The target is the carrier domain-containing protein of Drancourtella sp. An12.

Target sequence: MVFMTVQEAKEDIIQSIIKITETEAEVTENTEVVHGLGLASMEVFMLLGELEDIYGIDLSPKMVEHVKTVGELCNIIIDRLRG

Starting antibody Fv, with heavy (HC) and light (LC) chains each numbered sequentially: VH: QVQLQESGPGLVAPSQSLSITCTVSGFSLTNYIVNWVRQPPGKGLEWLGMIITEEETRYNSALKSRLSISKDNSKSQVFLKMNSLHTDDTARYYCARQDTYIMDYWGQGTTVTVSS VL: DIVLTQSPASLSASVGETVTITCRASGNLEENLAWYQQKQGKSPQLLVYYADSLADGVPSRFSGSGSGTQYSLKINSLQPDDFGSYYCQHHDGWATFGGGTKLEIK

Predicted starting complex, target first:
């Protein structure tokens, strides 16, 4: 998967999160993943797995352990895409 | 308040099928993954599989051909079925709740003996 | 599939001693490893996750460490209640267990 800019990648990831979670909430980089999206434990597990599939990356549990916001999750995904 | 309770047949003959029910309370099966783990007498823990959604399961590859895991969210029950039993399937069978990736609450387990 | 090999398979130690048990993986776990304690006749209980994070209520004399393919659980100042079996587990969305280490009183 190839993006022209970091901002293009963030926008794509945010749209993927909206599609996966089917949230009606506004989603920005500052949105909290669990509370802002209203996710139960199983839904977090599924979201991370689906993001791995979409972007062709590994999102290990340890890697996302301290992620609180959508922006932080985007940064991790982008780092894995470049690495 | 979170509890899991396994209920199984106790004694089963070889070549028959095993059915165990895990009844949960204190949480919803729509919010948490449930795993099945077994332990033969005097031996270690063996992961059998998990149920994520009513349509999505994962199984231990060595046992996949004989396992079926299902659930009824409205009854708060998870079901394990294992076909073509042999004496090596004698074990204590546990269900365990998964919080994202870790098994945080376990049932007490139920012993199943496979014997003629 | 990842294979987890625990060593030693069994260990005898006295109250007050410090012990270390290990879990070796056939591939990189990226620190996605949990440790469970099982006391005689009881269900397993989570001790450690993410290689080094203690579960709630676990005494600080337990510690986990490691990276890549090599992980350890250290128990300082063994108490009578610590004797039992210990299992490592890869927690990556599949749930492979190691073979276990039995910790017995000397």
């Amino acid at each position: 998967m190839v993006f022209m800019t970091v901002q293009e990648a963030k926008e794509d990831i945010i749209q993927s999160i909206i599609k996966i979670t089917e949230t009606e909430a506004e989603v920005t980089e500052n949105t909290e993943v669990v509370h802002g999206l209203g996710l139960a434990s199983m839904e977090v597990f599924m979201l991370l797995g689906e993001l791995e599939d979409i972007y062709g990356i590994d999102l290990s549990p340890k890697m996302v352990e301290h992620v609180k916001t959508v922006g932080e999750l985007c940064n991790i995904i982008i780092d894995r895409l470049r690495g | 308040q979170v509890q899991l309770q396994e209920s199984g047949p106790g004694l089963v003959a070889p070549s028959q099928s095993l059915s165990i029910t895990c009844t949960v309370s204190g949480f919803s099966l729509t919010n948490y993954i449930v795993n099945w783990v077994r332990q033969p007498p005097g031996k270690g823990l063996e992961w059998l599989g998990m149920i994520i959604t009513e349509e999505e399961t994962r199984y231990n590859s060595a046992l996949k051909s004989r396992l079926s895991i299902s659930k009824d969210n409205s009854k708060s029950q998870v079901f394990l079925k294992m076909n073509s039993l042999h004496t090596d399937d004698t074990a204590r069978y546990y269900c365990a709740r998964q919080d994202t990736y870790i098994m945080d609450y376990w049932g007490q387990g139920t012993t199943v003996t496979v014997s003629s | 599939d990842i294979v987890l090999t625990q060593s030693p398979a069994s260990l005898s130690a006295s109250v007050g001693e410090t012990v270390t048990i290990t879990c070796r993986a056939s591939g990189n776990l990226e620190e996605n490893l949990a440790w469970y304690q099982q006391k005689q006749g009881k269900s397993p209980q989570l001790l450690v996750y993410y290689a080094d994070s203690l579960a709630d209520g676990v005494p600080s004399r337990f510690s986990g460490s490691g990276s890549g393919t090599q992980y350890s659980l250290k128990i300082n100042s063994l108490q009578p209640d610590d004797f039992g079996s210990y299992y490592c587990q890869h927690h990556d969305g599949w749930a492979t267990f190691g073979g276990g280490t039995k910790l017995e009183i000397k």

All structures and shifts in binding here are a model's predictions, not measurements.

## Mutant 1

What happens on changing HC isoleucine 52 to alanine, HC threonine 100 to valine and LC asparagine 32 to leucine?

Result: Predicted binding is much weaker, so the starting design remains the incumbent, the best so far. Originally, HC Ile52 rests on target Met42, Phe45 and Met46, the HC Thr100 backbone hydrogen-bonds to target Ser41, and LC Asn32 bonds to target Ser60 and Lys62. The mutant cannot be placed reliably, and no single change can be blamed.

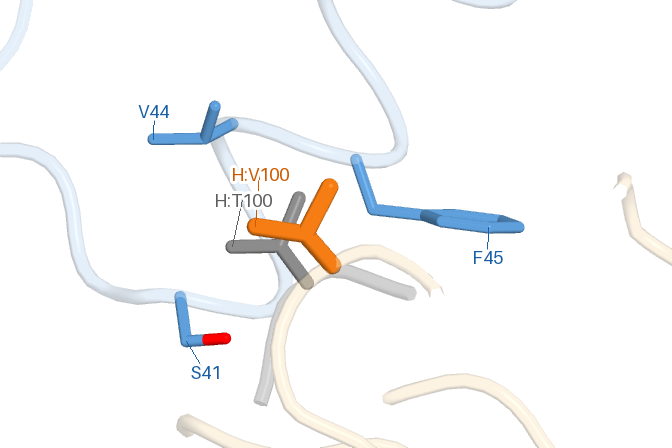
HC threonine 100 to valine, overlaid on the incumbent's pose by target Ser41, Val44 and Phe45, with the old side chain gray, the new orange and the target blue. Here and below, any dashes link polar atoms that lie close in one sampled model; only those that persist from model to model count as bonds in the text.

## Mutant 2

What about HC threonine 30 to serine, HC tyrosine 32 to isoleucine and LC glycine 93 to serine?

Result: The model finds binding far less likely. In the incumbent, HC Tyr32 lies against target Ser41, while HC Thr30 and LC Gly93 only graze target Met42 and Phe45, respectively. Where their replacements sit is uncertain.

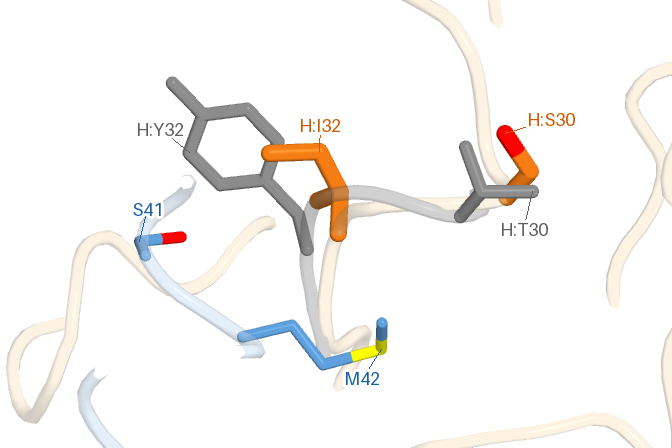
HC tyrosine 32 to isoleucine and threonine 30 to serine, near target Ser41 and Met42.

## Mutant 3

How does HC tyrosine 32 to leucine fare alone?

Result: Predicted binding weakens. Leucine only brushes target Ser41 and Met42, suggesting that it fills this space less well than the flat ring. LC Ser53 also loses its hydrogen bond to target Glu65, though LC Glu30 gains a salt bridge to target Arg80.

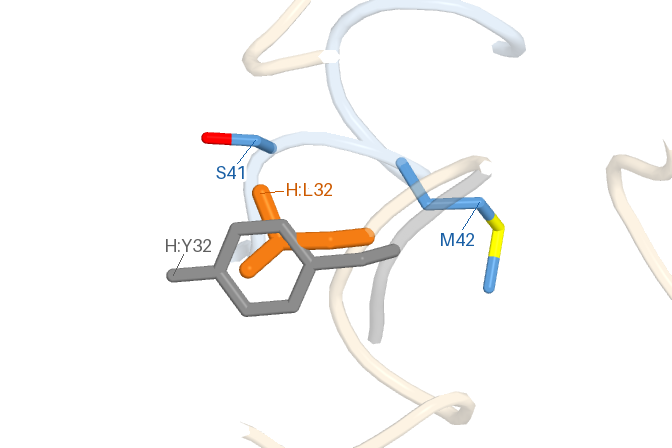
HC tyrosine 32 to leucine, beside target Ser41 and Met42.

## Mutant 4

What follows from HC asparagine 31 to threonine, HC threonine 53 to aspartate and LC glutamate 30 to threonine?

Result: Predicted binding is stronger, and this becomes the incumbent. HC Thr31 adds a backbone hydrogen bond with target Ser41, while HC Asp53 gives up contact with target Met46. LC Thr30 loses a hydrogen bond to target Ser60 but now touches target Asp58, which glutamate's negative charge may have repelled. HC Met50 and LC His91 settle against target Phe45 as HC Arg58 leaves it. The credit cannot be divided among the three changes.

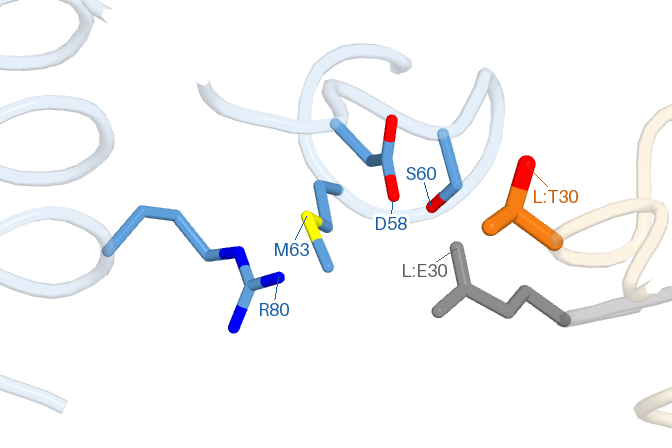
LC glutamate 30 to threonine, among target Asp58, Ser60, Met63 and Arg80.

## Mutant 5

What comes of HC isoleucine 52 to aspartate, HC tyrosine 101 to glycine and LC glutamate 31 to proline?

Result: Binding is much less likely, by the model, and no dependable pose emerges. Beforehand, HC Ile52 meets target Met46, HC Tyr101 covers target Phe45 and Pro61, and LC Glu31 touches target Lys62. Adding charge and removing a ring plausibly spoil the hydrophobic fit, though proline could also distort its loop.

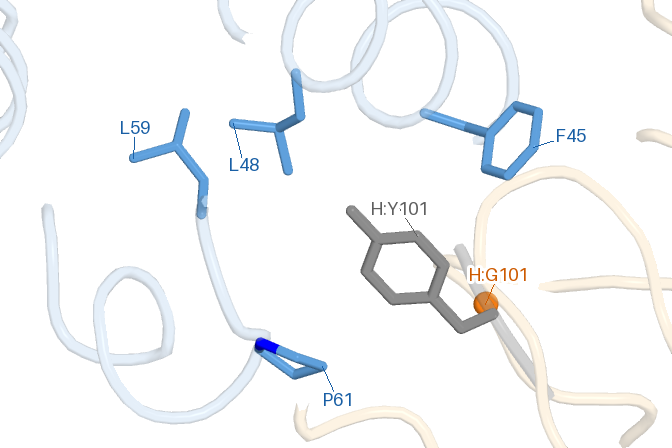
HC tyrosine 101 to glycine, overlaid on the incumbent's pose by target Phe45, Leu48 and Pro61.

## Mutant 6

Does LC threonine 30 to serine matter?

Result: Predicted binding is far weaker. Lacking threonine's methyl group, this CDR-L1 residue makes a backbone hydrogen bond to target Ser60 but no longer nestles against it or target Asp58. HC Met50 and LC His91 also leave target Phe45, so the effect may spread across the interface.

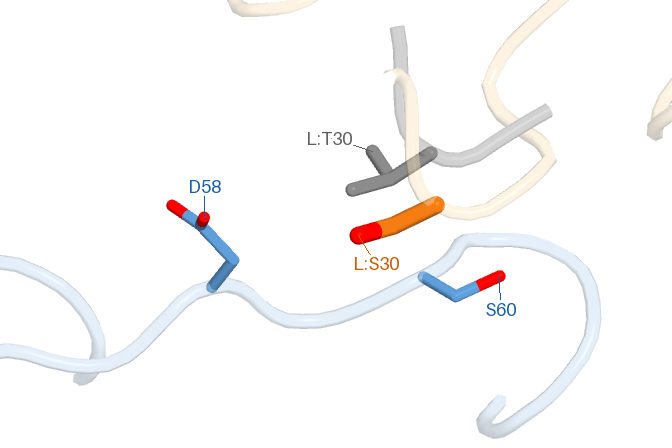
LC threonine 30 to serine, beside target Asp58 and Ser60.

## Mutant 7

What does HC leucine 29 to proline do?

Result: The model makes binding more likely, and the proline joins the incumbent. Either residue only skims target Met42, so contacts do not explain the gain. Proline might steady the CDR-H1 loop.

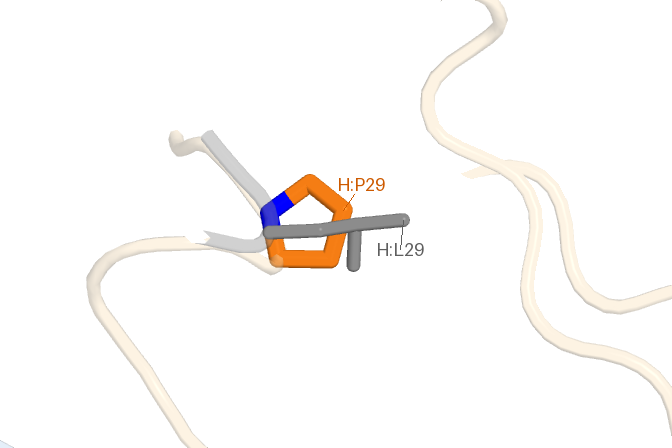
HC leucine 29 to proline, with no target residue close enough to draw.

## Mutant 8

How about LC tyrosine 49 to asparagine, in the framework?

Result: Much weaker binding is predicted. Tyrosine has only a glancing contact with target Glu65, and asparagine has no stable one. That hardly accounts for the drop; perhaps the ring supports neighboring loops.

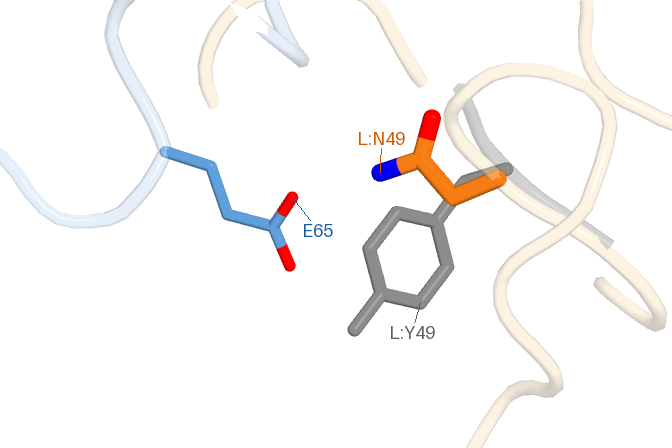
LC tyrosine 49 to asparagine, near target Glu65.

## Mutant 9

What is the effect of HC threonine 31 to serine?

Result: Predicted binding is about the same, and the incumbent keeps threonine. Serine loses contact with target Ala40 but preserves the backbone hydrogen bonds to target Ser41 and Met42, which appear to matter more than the methyl group.

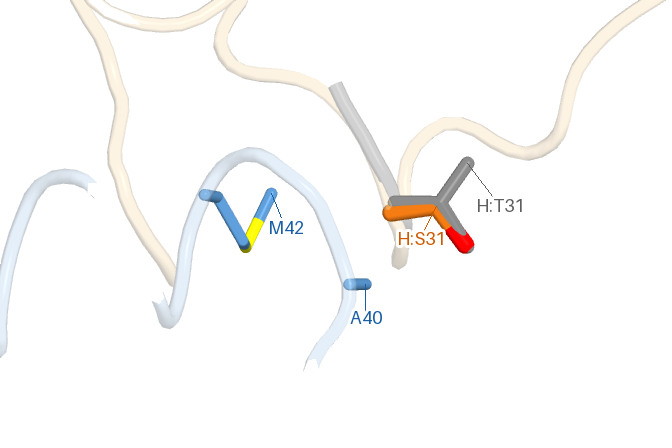
HC threonine 31 to serine, by target Ala40 and Met42.

## Mutant 10

Where does LC serine 53 to arginine lead?

Result: This mutant is less likely to bind, by the model. In the incumbent, this CDR-L2 serine hydrogen-bonds to target Lys62. Arginine forms a salt bridge with target Glu65 but brings its positive charge against that lysine. The repulsion may outweigh both this bridge and a new one between LC Glu31 and target Lys62.

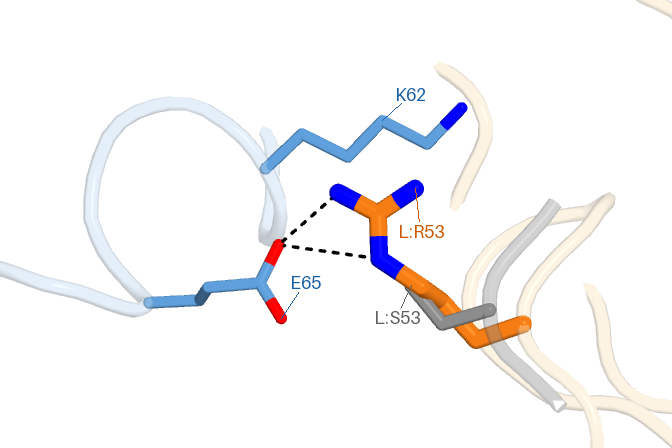
LC serine 53 to arginine, with target Lys62 and Glu65.

## Mutant 11

How do HC threonine 31 to tyrosine, HC threonine 100 to glutamate and LC tyrosine 50 to glutamate fare together?

Result: Predicted binding falls sharply, leaving no trustworthy pose. Both threonines bond to target Ser41 through their backbones, where larger residues may not fit. LC Tyr50 spans target Pro61, Lys62 and Glu65, and the last could repel a glutamate. Any of these changes could be responsible.

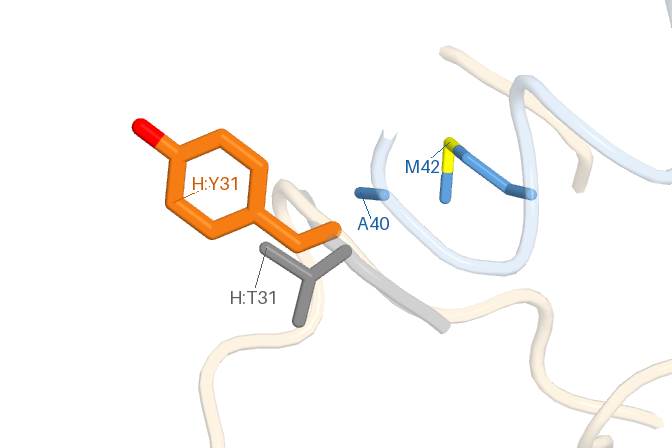
HC threonine 31 to tyrosine, overlaid on the incumbent's pose by target Ala40 and Met42.

## Mutant 12

What happens with HC tyrosine 32 to glycine?

Result: By the model, binding becomes far less likely. The ring that leans on target Ser41 is gone, and the antibody's placement is uncertain. Glycine may also loosen CDR-H1.

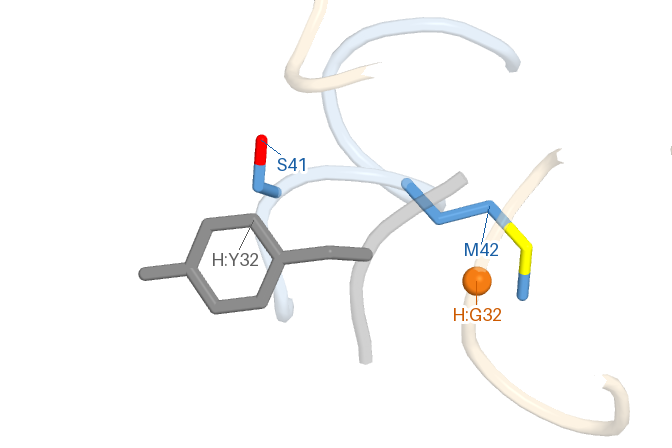
HC tyrosine 32 to glycine, near target Ser41 and Met42.

## Mutant 13

Does HC isoleucine 52 to valine make a difference?

Result: Predicted binding is essentially unchanged, so isoleucine stays. Valine maintains the contact with target Met46, which HC Glu56 now also touches. A slightly smaller hydrophobic side chain seems sufficient in this part of CDR-H2.

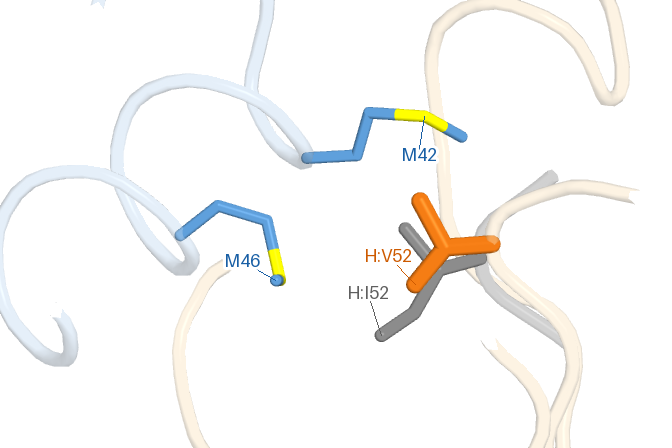
HC isoleucine 52 to valine, beside target Met42 and Met46.

## Mutant 14

What about LC threonine 30 to tyrosine?

Result: Stronger binding is predicted, making this the incumbent. Tyrosine keeps the contact with target Asp58 and adds packing and a backbone hydrogen bond at target Ser60, to which LC Glu31 now also bonds. The broad, uncharged ring probably covers this target loop more fully.

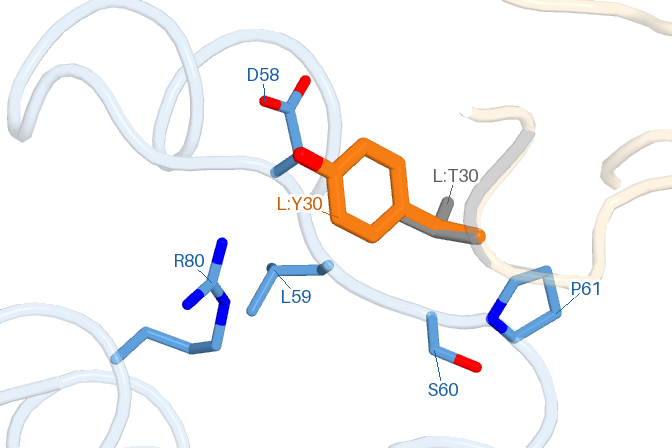
LC threonine 30 to tyrosine, among target Asp58, Ser60, Pro61 and Arg80.

## Mutant 15

How does LC tyrosine 30 to glutamate compare?

Result: Predicted binding is much weaker, and tyrosine stays. Glutamate touches target Ser60 but loses the hydrogen bond there and the contact with target Asp58, consistent with like charges repelling. At target Phase45's place in the helix, HC Ile52 and HC Arg58 take over the contacts of HC Met50 and LC His91 with Phe45.

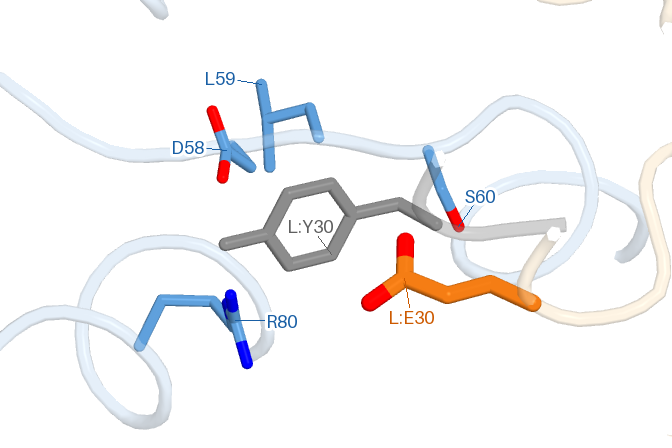
LC tyrosine 30 to glutamate, near target Asp58, Ser60 and Arg80.

## The final design

Which design comes out best?

Mutant 14, with a confidently modelled interface and far stronger predicted binding than the start. It carries HC Pro29, HC Thr31, HC Asp53 and LC Tyr30.

Final sequence: VH: QVQLQESGPGLVAPSQSLSITCTVSGFSPTTYIVNWVRQPPGKGLEWLGMIIDEEETRYNSALKSRLSISKDNSKSQVFLKMNSLHTDDTARYYCARQDTYIMDYWGQGTTVTVSS VL: DIVLTQSPASLSASVGETVTITCRASGNLYENLAWYQQKQGKSPQLLVYYADSLADGVPSRFSGSGSGTQYSLKINSLQPDDFGSYYCQHHDGWATFGGGTKLEIK

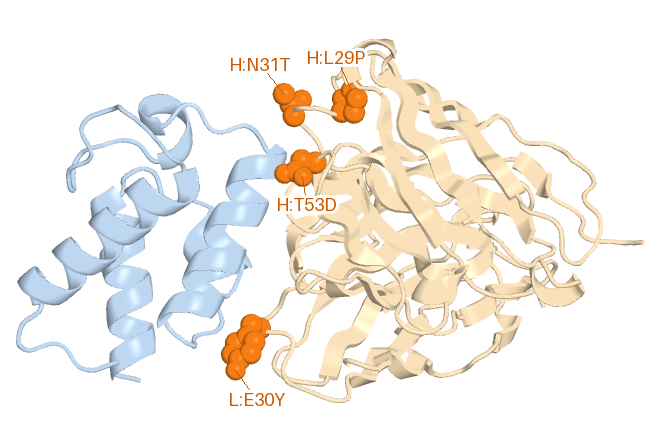
The final complex, with the target pale blue, the antibody pale orange and side chains that differ from the start as orange spheres.

## What does this target want?

The predictions favor an uncharged residue at LC 30 large enough to reach target Asp58, with tyrosine the best tried. Around target Ser41, they favor HC Tyr32 and threonine or serine at HC 31, alongside hydrogen bonds from HC Asp99 and the HC Thr100 backbone.

Target Met42, Phe45 and Met46 take largely hydrophobic cover from isoleucine or valine at HC 52, plus HC Ile33, HC Met50, HC Tyr101 and LC His91. LC Tyr50 lies over target Pro61, and LC Asp52 pairs with target Lys62. Of these, only HC 52 is tested alone.

The predictions disfavor serine or glutamate at LC 30, arginine at LC 53, and losing the ring of HC Tyr32 or LC Tyr49. Residues with little target contact can still count, as the preference for proline at HC 29 shows.